The starting design is a 67-residue minibinder directed at a GNAT-family N-acetylglutamate synthase from Dysgonomonas, possibly one domain of the enzyme. All structures and effects on binding described here are predicted by computation, and none is measured.

Target: MKVLKYNKTYKDQVLELLNLNTPEYFAPEERDDLIYYLNNFTDNYFVIEDEENTILLGCGGYNITDDLRTARISWDIIHPVAQRKGVGSLLTNYRLNEIIKISTVEIVSVRTSQLVYPFYERFGLELREVVPDFWAKGFDMYRLDCKVTDLRIKIK

Starting design: RKYDITPNDLVGFTPRQQARYLEWFQREHAPGDLELAALVEELKRAEAAGDPARFQRALDAFFRAAD

Co-folded model of the target and the binder:
């Protein structure tokens, strides 16, 4: 499995990853939110293909805040068949290894859901904020943050 | 700053999500602040109208009032 840079030819496949995780992990109304993101914020967005290069196993990126001090993990979506096969960890370690090289970044942050947040805790991120029903009814926003110096990652 | 919030807190949100987050913030952390409450309502109206310039003006005013 190899981390590849997103480009617009992957857009429909990324939207299909969202569809396959809806309604279990995402609400239907989040589709427009992802389209907005894919049209505007993919400078650091990545995909993982299977070994046969026939499907996407996952996608995710990061975005730097305007003050350059925070990197936000953005739009992580893992194909149901690839869950628990290390795709999420591979993608997260890849991105965190890029982020730690950015001298202005002090904090890594993710805005996720009440369903997914324990995954990010394994990398040292800690829950800081809960916004009820933020993504949609029944889907809370859980914000987790970590100082770059406190991250638990595999250096490559 | 009067409240612990900056434009950086909104990075990555759509206009709809920005208005929703600031509405939650105002209710949770600034419940008596009538100026912020009025700006949240203006953000919601500008978003509903599909008026990006109006939305940005209200957003700038929100962060000035929160500063």
């Amino acid at each position: 499995m190899k981390v590849l840079k997103y480009n617009k030819t992957y857009k429909d496949q990324v939207l299909e990853l969202l569809n396959l995780n809806t309604p279990e992990y995402f609400a239907p109304e989040e589709r427009d939110d992802l389209i907005y993101y894919l049209n505007n914020f993919t400078d650091n967005y990545f995909v993982i293909e299977d070994e046969e290069n026939t499907i996407l196993l996952g996608c995710g990126g990061y975005n730097i805040t305007d003050d350059l001090r925070t990197a936000r993990i953005s739009w992580d979506i893992i194909h149901p068949v690839a869950q628990r096969k290390g795709v999420g960890s591979l993608l997260t370690n890849y991105r965190l290894n890029e982020i730690i090289k950015i001298s202005t970044v002090e904090i890594v942050s993710v805005r996720t859901s009440q369903l997914v947040y324990p995954f990010y805790e394994r990398f040292g991120l800690e829950l800081r904020e809960v916004v009820p029903d933020f993504w949609a009814k029944g889907f809370d926003m859980y914000r987790l943050d970590c100082k770059v110096t406190d991250l638990r990652i595999k250096i490559k | 700053r009067k409240y612990d919030i900056t434009p950086n807190d909104l990075v990555g949100f759509t206009p709809r999500q920005q208005a929703r987050y600031l509405e939650w913030f105002q209710r949770e952390h600034a419940p008596g602040d009538l100026e912020l409450a009025a700006l949240v309502e203006e953000l919601k109206r500008a978003e509903a109208a599909g008026d990006p310039a109006r939305f940005q003006r209200a957003l700038d005013a929100f962060f000035r009032a929160a500063d």

The binder meets the target through an N-terminal loop and its first helix. The loop runs from N8, beside target T65, D66, D67 and R72, to F13, which rests on target R111, F134 and W135. The helix begins near target D33 and Y36, then brings Y21 and W24 against target E129 and V131.

The V11I/A66L mutant scores below the starting design. In the binder's loop, I11 keeps valine's contact with target T65 and its backbone hydrogen bond to target R111, and also reaches target D66. Binder position 66, in the third helix, makes no lasting contact either way. The contacts do not explain the decline.

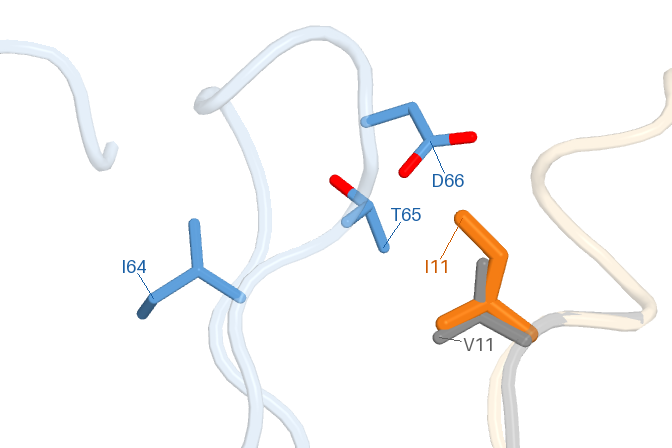
V11I beside target I64, T65 and D66, with the old side chain in gray, the new one in orange and target residues in blue. Only one of the repeated predictions is pictured each time, with dashes for its possible hydrogen bonds; the discussion ignores those that don't recur across predictions.

Q17Y/Y21K, both in the first helix, is also inferior to the start by the score. Y17 preserves the hydrogen bond to target D33 and adds packing on target W135. K21 replaces tyrosine's hydrogen bond to target E129 with a salt bridge but leaves target V131 and M141. Lost ring packing may outweigh the new charge pair.

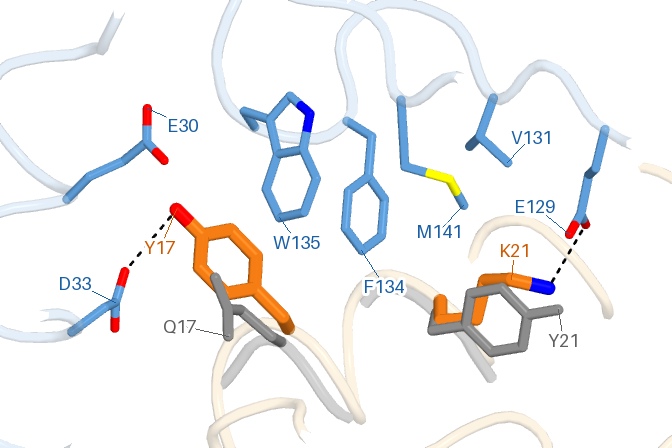
Q17Y and Y21K with target D33, E129, V131, F134, W135 and M141.

L10S/R16Q scores about level with the start, which is retained. Serine in the loop only grazes target R111, where leucine had no stable contact. Q16 gives up the salt bridge to target D33, suggesting that this pair contributes little, as is common for exposed salt bridges.

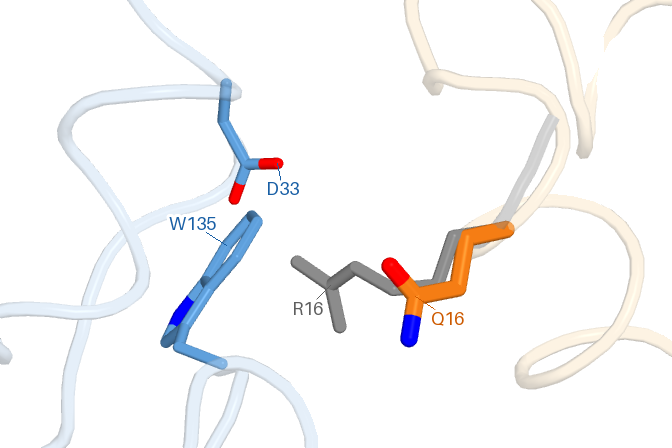
R16Q with target D33 and W135.

N8Q/Q17V falls far below the start in score. N8 hydrogen-bonds to the backbone of target D66 and D67 and to the D67 side chain, whereas the longer glutamine loses D67 and T65. V17 still touches target F134 but cannot hydrogen-bond to target D33. Binder V11 also loses its hold on target T65 and R111, so the damage may spread along the loop.

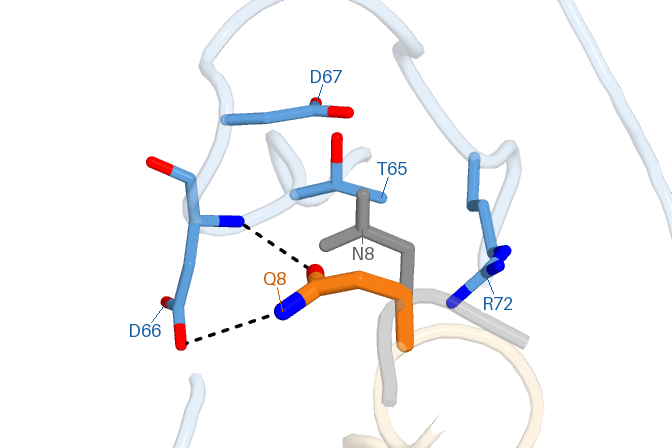
N8Q with target T65, D66, D67 and R72.

D9N/V11D scores above the start and becomes the best design so far. Both loop positions keep their backbone hydrogen bonds to target R111. D11 adds a salt bridge to target R72, although it lies near the like-charged target D66. The new pair may account for the gain, but removal of the charge at position 9 could also contribute.

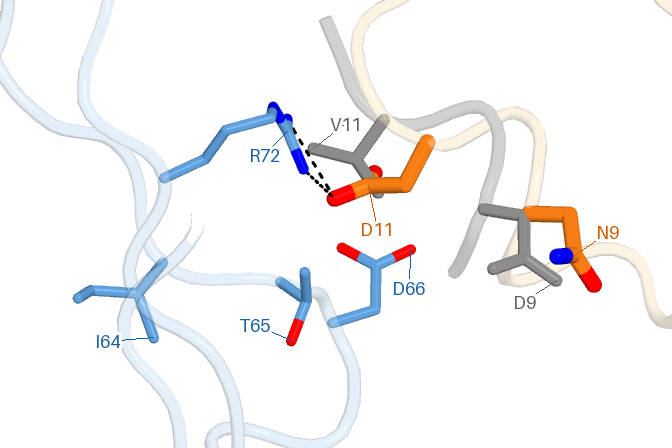
D9N and V11D with target I64, T65, D66 and R72.

Made on this new background, D11E/R16T leaves the score essentially unchanged and is not kept. The longer E11 trades the salt bridge with target R72 for packing and a backbone hydrogen bond at target D66. T16 loses the pairing with target D33. Neither salt bridge appears indispensable.

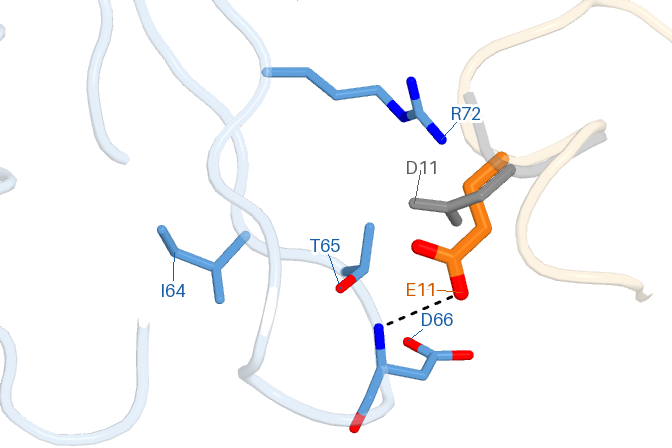
D11E with target I64, T65, D66 and R72.

Y21R/E28K is far inferior by the score to the best design so far. Like lysine, R21 forms a salt bridge with target E129 and touches target F134 while abandoning target V131 and M141. This again suggests that charge cannot replace the ring. Position 28, further along the helix, has no persistent contact, though its charge reversal could matter indirectly.

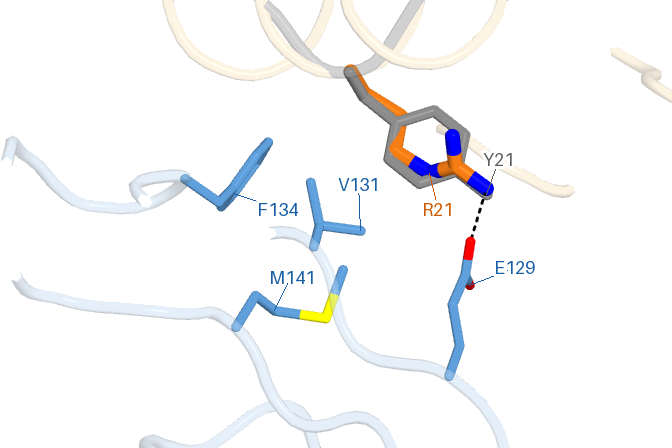
Y21R with target E129, V131, F134 and M141.

F13Y/R16Q scores below the best design so far. Y13 keeps its packing on target R111 and F134 and adds a hydrogen bond to R111, while Q16 again releases target D33. Binder Y21 loses target M141, and binder R20 loses its bond to the backbone of target W135. Because R16Q was tolerated earlier, the added hydroxyl is the likelier cause, perhaps by shifting the binder.

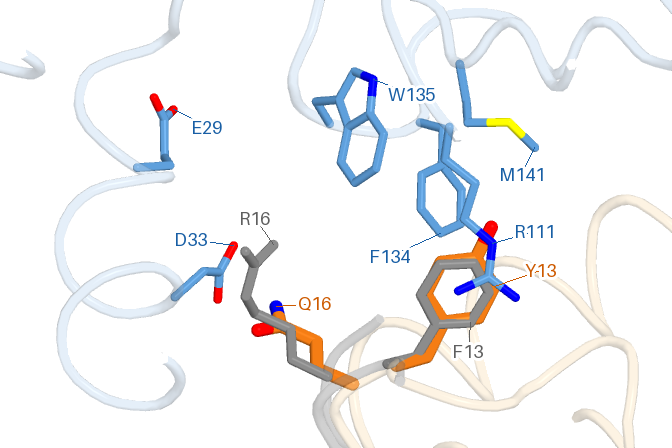
F13Y and R16Q with target E29, D33, R111, F134, W135 and M141.

With F13K/W24M the score drops far below that of the best design so far. The mutant cannot be placed reliably on the target, so its contacts are unknown. It removes F13 from target R111 and F134, and W24 from target E129, V131 and P132. Losing both rings probably strips away important packing, and lysine may be repelled by R111, but the effects cannot be separated.

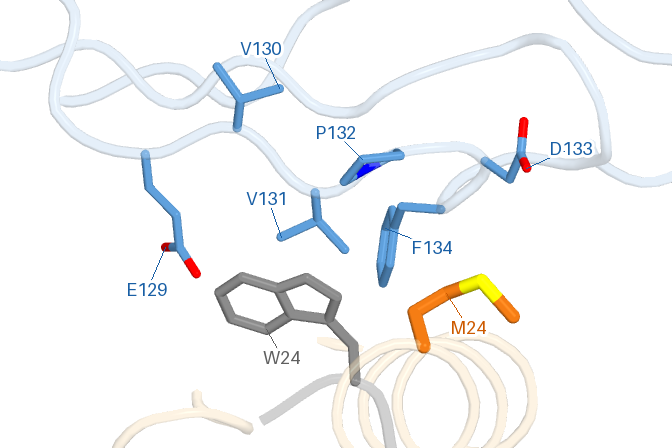
W24M with target E129, V131, P132 and F134.

T14S/Q17E is superior by the score and is carried forward. S14, just before the helix, stays on target Y36 and now hydrogen-bonds to target D33. E17 loses glutamine's bond to D33 and places a like charge beside it, while packing on D33 and target F134. Binder N8, F13 and P15 regain contacts with target R72, W135 and Y36, respectively. Better overall seating may offset the repulsion, though neither substitution is tested alone.

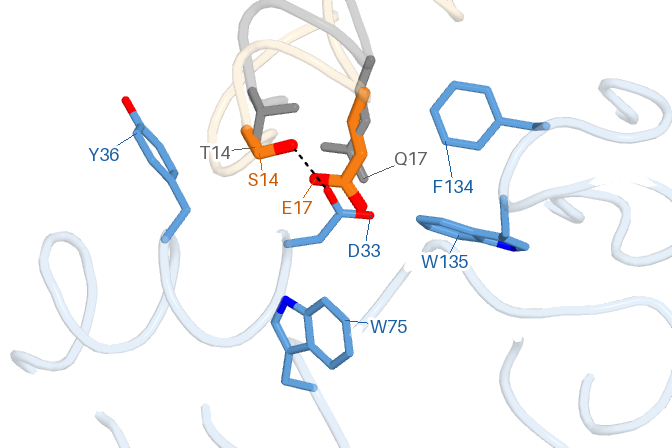
T14S and Q17E with target D33, Y36, F134 and W135.

L10Q/Y21A scores below the new best design so far. Q10 loses only a marginal contact with target R111. A21 still touches target F134 but is too short to reach target E129, V131 or M141, which makes the missing tyrosine the more plausible cause.

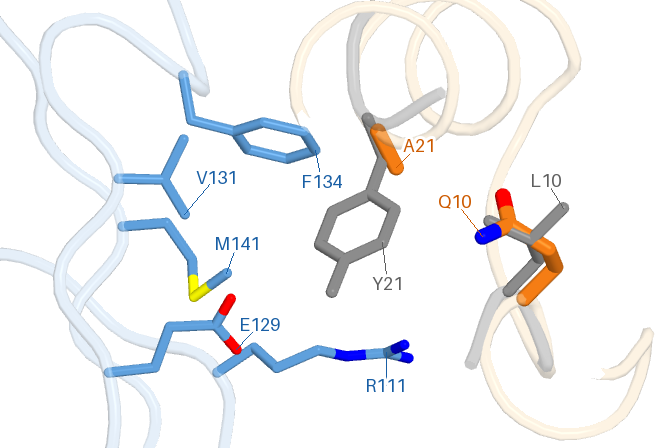
L10Q and Y21A with target R111, E129, V131, F134 and M141.

By the score, F13L/Y21H is likewise inferior to the best design so far. L13 holds target R111 and F134 but not W135. H21 retains only target F134, losing the hydrogen bond to E129 and the packing on V131 and M141. Both replacements resemble the originals chemically, yet seem too small to cover the same surface.

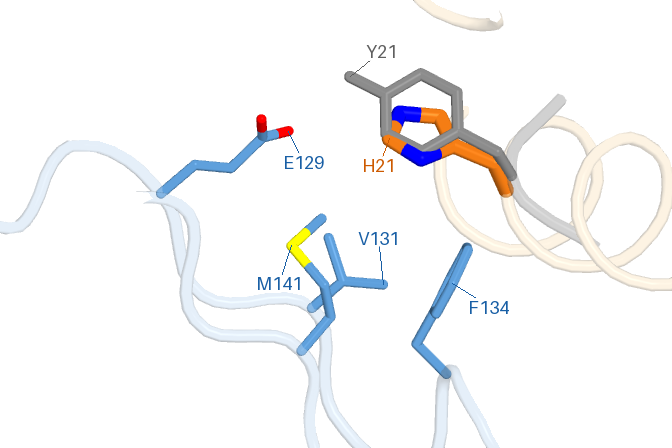
Y21H with target E129, V131, F134 and M141.

E17M/R20M also scores below the best design so far. M17 removes the like charge beside target D33 and extends to target W135, both apparently favorable changes. M20 stays on target F134 but cannot donate arginine's hydrogen bonds to the backbone of target D133 and F134. Their loss may be the greater effect.

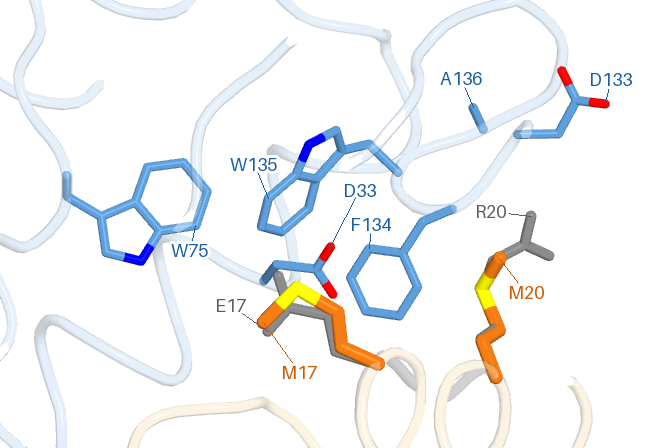
E17M and R20M with target D33, D133, F134 and W135.

D11I/G12P scores above the best design so far and takes its place. I11 gives up the salt bridge to target R72, but packs on target T65 and D66 and makes backbone hydrogen bonds to both R72 and R111. Where glycine only brushed target Y37 and F41, P12 lies against both and target N63. Binder N8 also gains bonds to the backbone of target D66 and D67. Proline may both fill a nonpolar gap and stiffen the loop. Since isoleucine appeared earlier in a lower-scoring mutant, proline is the more likely contributor, although it is not isolated.

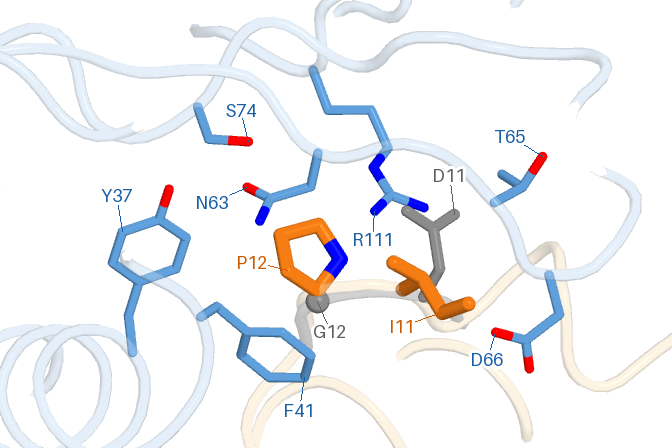
D11I and G12P with target Y37, F41, N63, T65, D66 and R111.

N8F/R16G is inferior by the score to this updated design. F8 covers target T65, D66 and D67 but has no amide to hydrogen-bond with that loop, and binder I11 loses its packing there. G16 drops contacts with target E29, D33 and W135, although binder R20 takes over the D33 salt bridge. The lost amide bonds are a plausible cost, and glycine may also destabilize the helix.

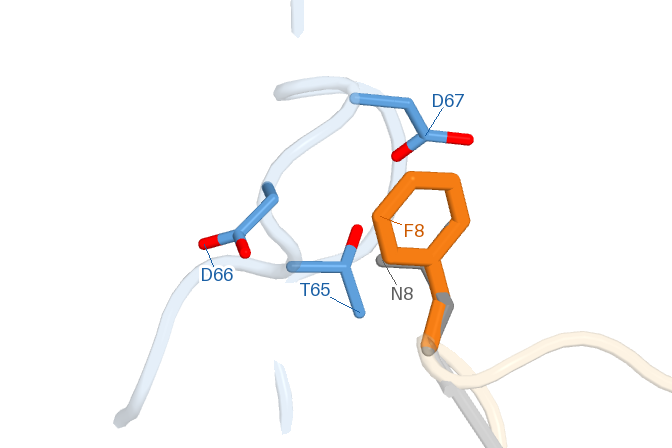
N8F with target T65, D66 and D67.

L10Y/P15M scores far below the best design so far. Y10, like leucine, only skims target R111. M15 loses proline's contact with target Y36, and binder I11 leaves target D66. These changes seem small for such a drop. Proline at the start of the helix may also set the local backbone shape.

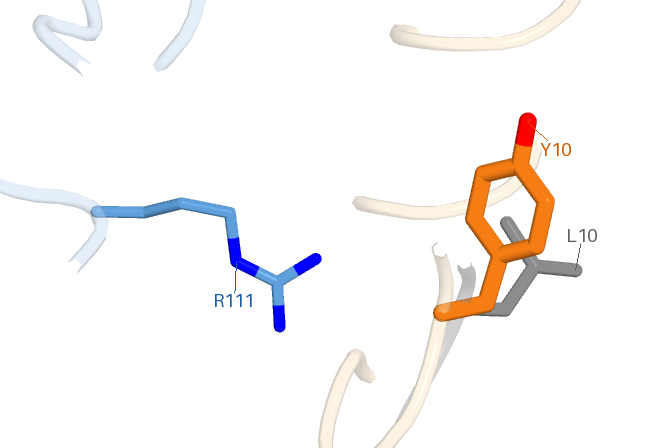
L10Y with target R111.

The best design overall carries D9N, V11I, G12P, T14S and Q17E. It scores far above the start, and its predicted interface is a confident one.

Final design: RKYDITPNNLIPFSPREQARYLEWFQREHAPGDLELAALVEELKRAEAAGDPARFQRALDAFFRAAD

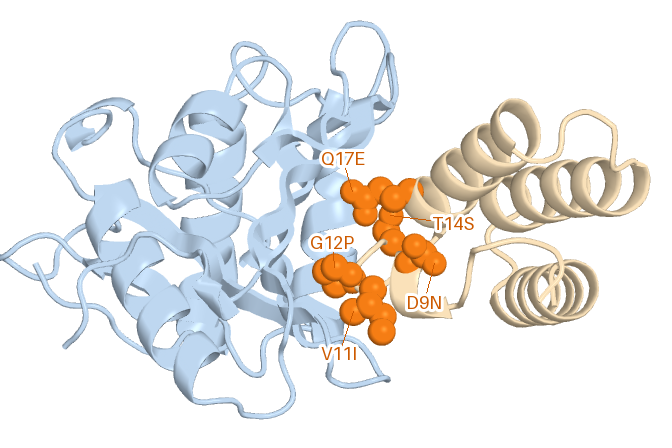
The final complex, with the target in pale blue, the binder in pale orange and side chains that differ from the start as orange spheres.

Because the substitutions come in pairs, preferences at single positions remain inferences. The predictions favor a binder loop held by hydrogen bonds and close packing. Position 8 suits a short amide directed at target D66 and D67, while positions 9 and 11 offer their backbones to target R111 and position 11 accepts acidic or aliphatic side chains. Prolines are favored at 12, against target Y37 and F41, and at 15, against target Y36. Position 13 suits phenylalanine on target R111, F134 and W135, and position 14 a small hydroxyl side chain near target D33.

Along the helix, the predictions favor arginine at 20 to bond with the target backbone, tyrosine at 21 to combine a hydrogen bond to target E129 with packing on F134 and M141, and tryptophan at 24 over target V131. Position 16 tolerates glutamine or threonine, and position 17 tolerates glutamate despite target D33. Changes to avoid are shrinking the aromatic side chains or exchanging them for positive charges, adding a hydroxyl at 13, enlarging N8, and replacing P15 or R20 with methionine.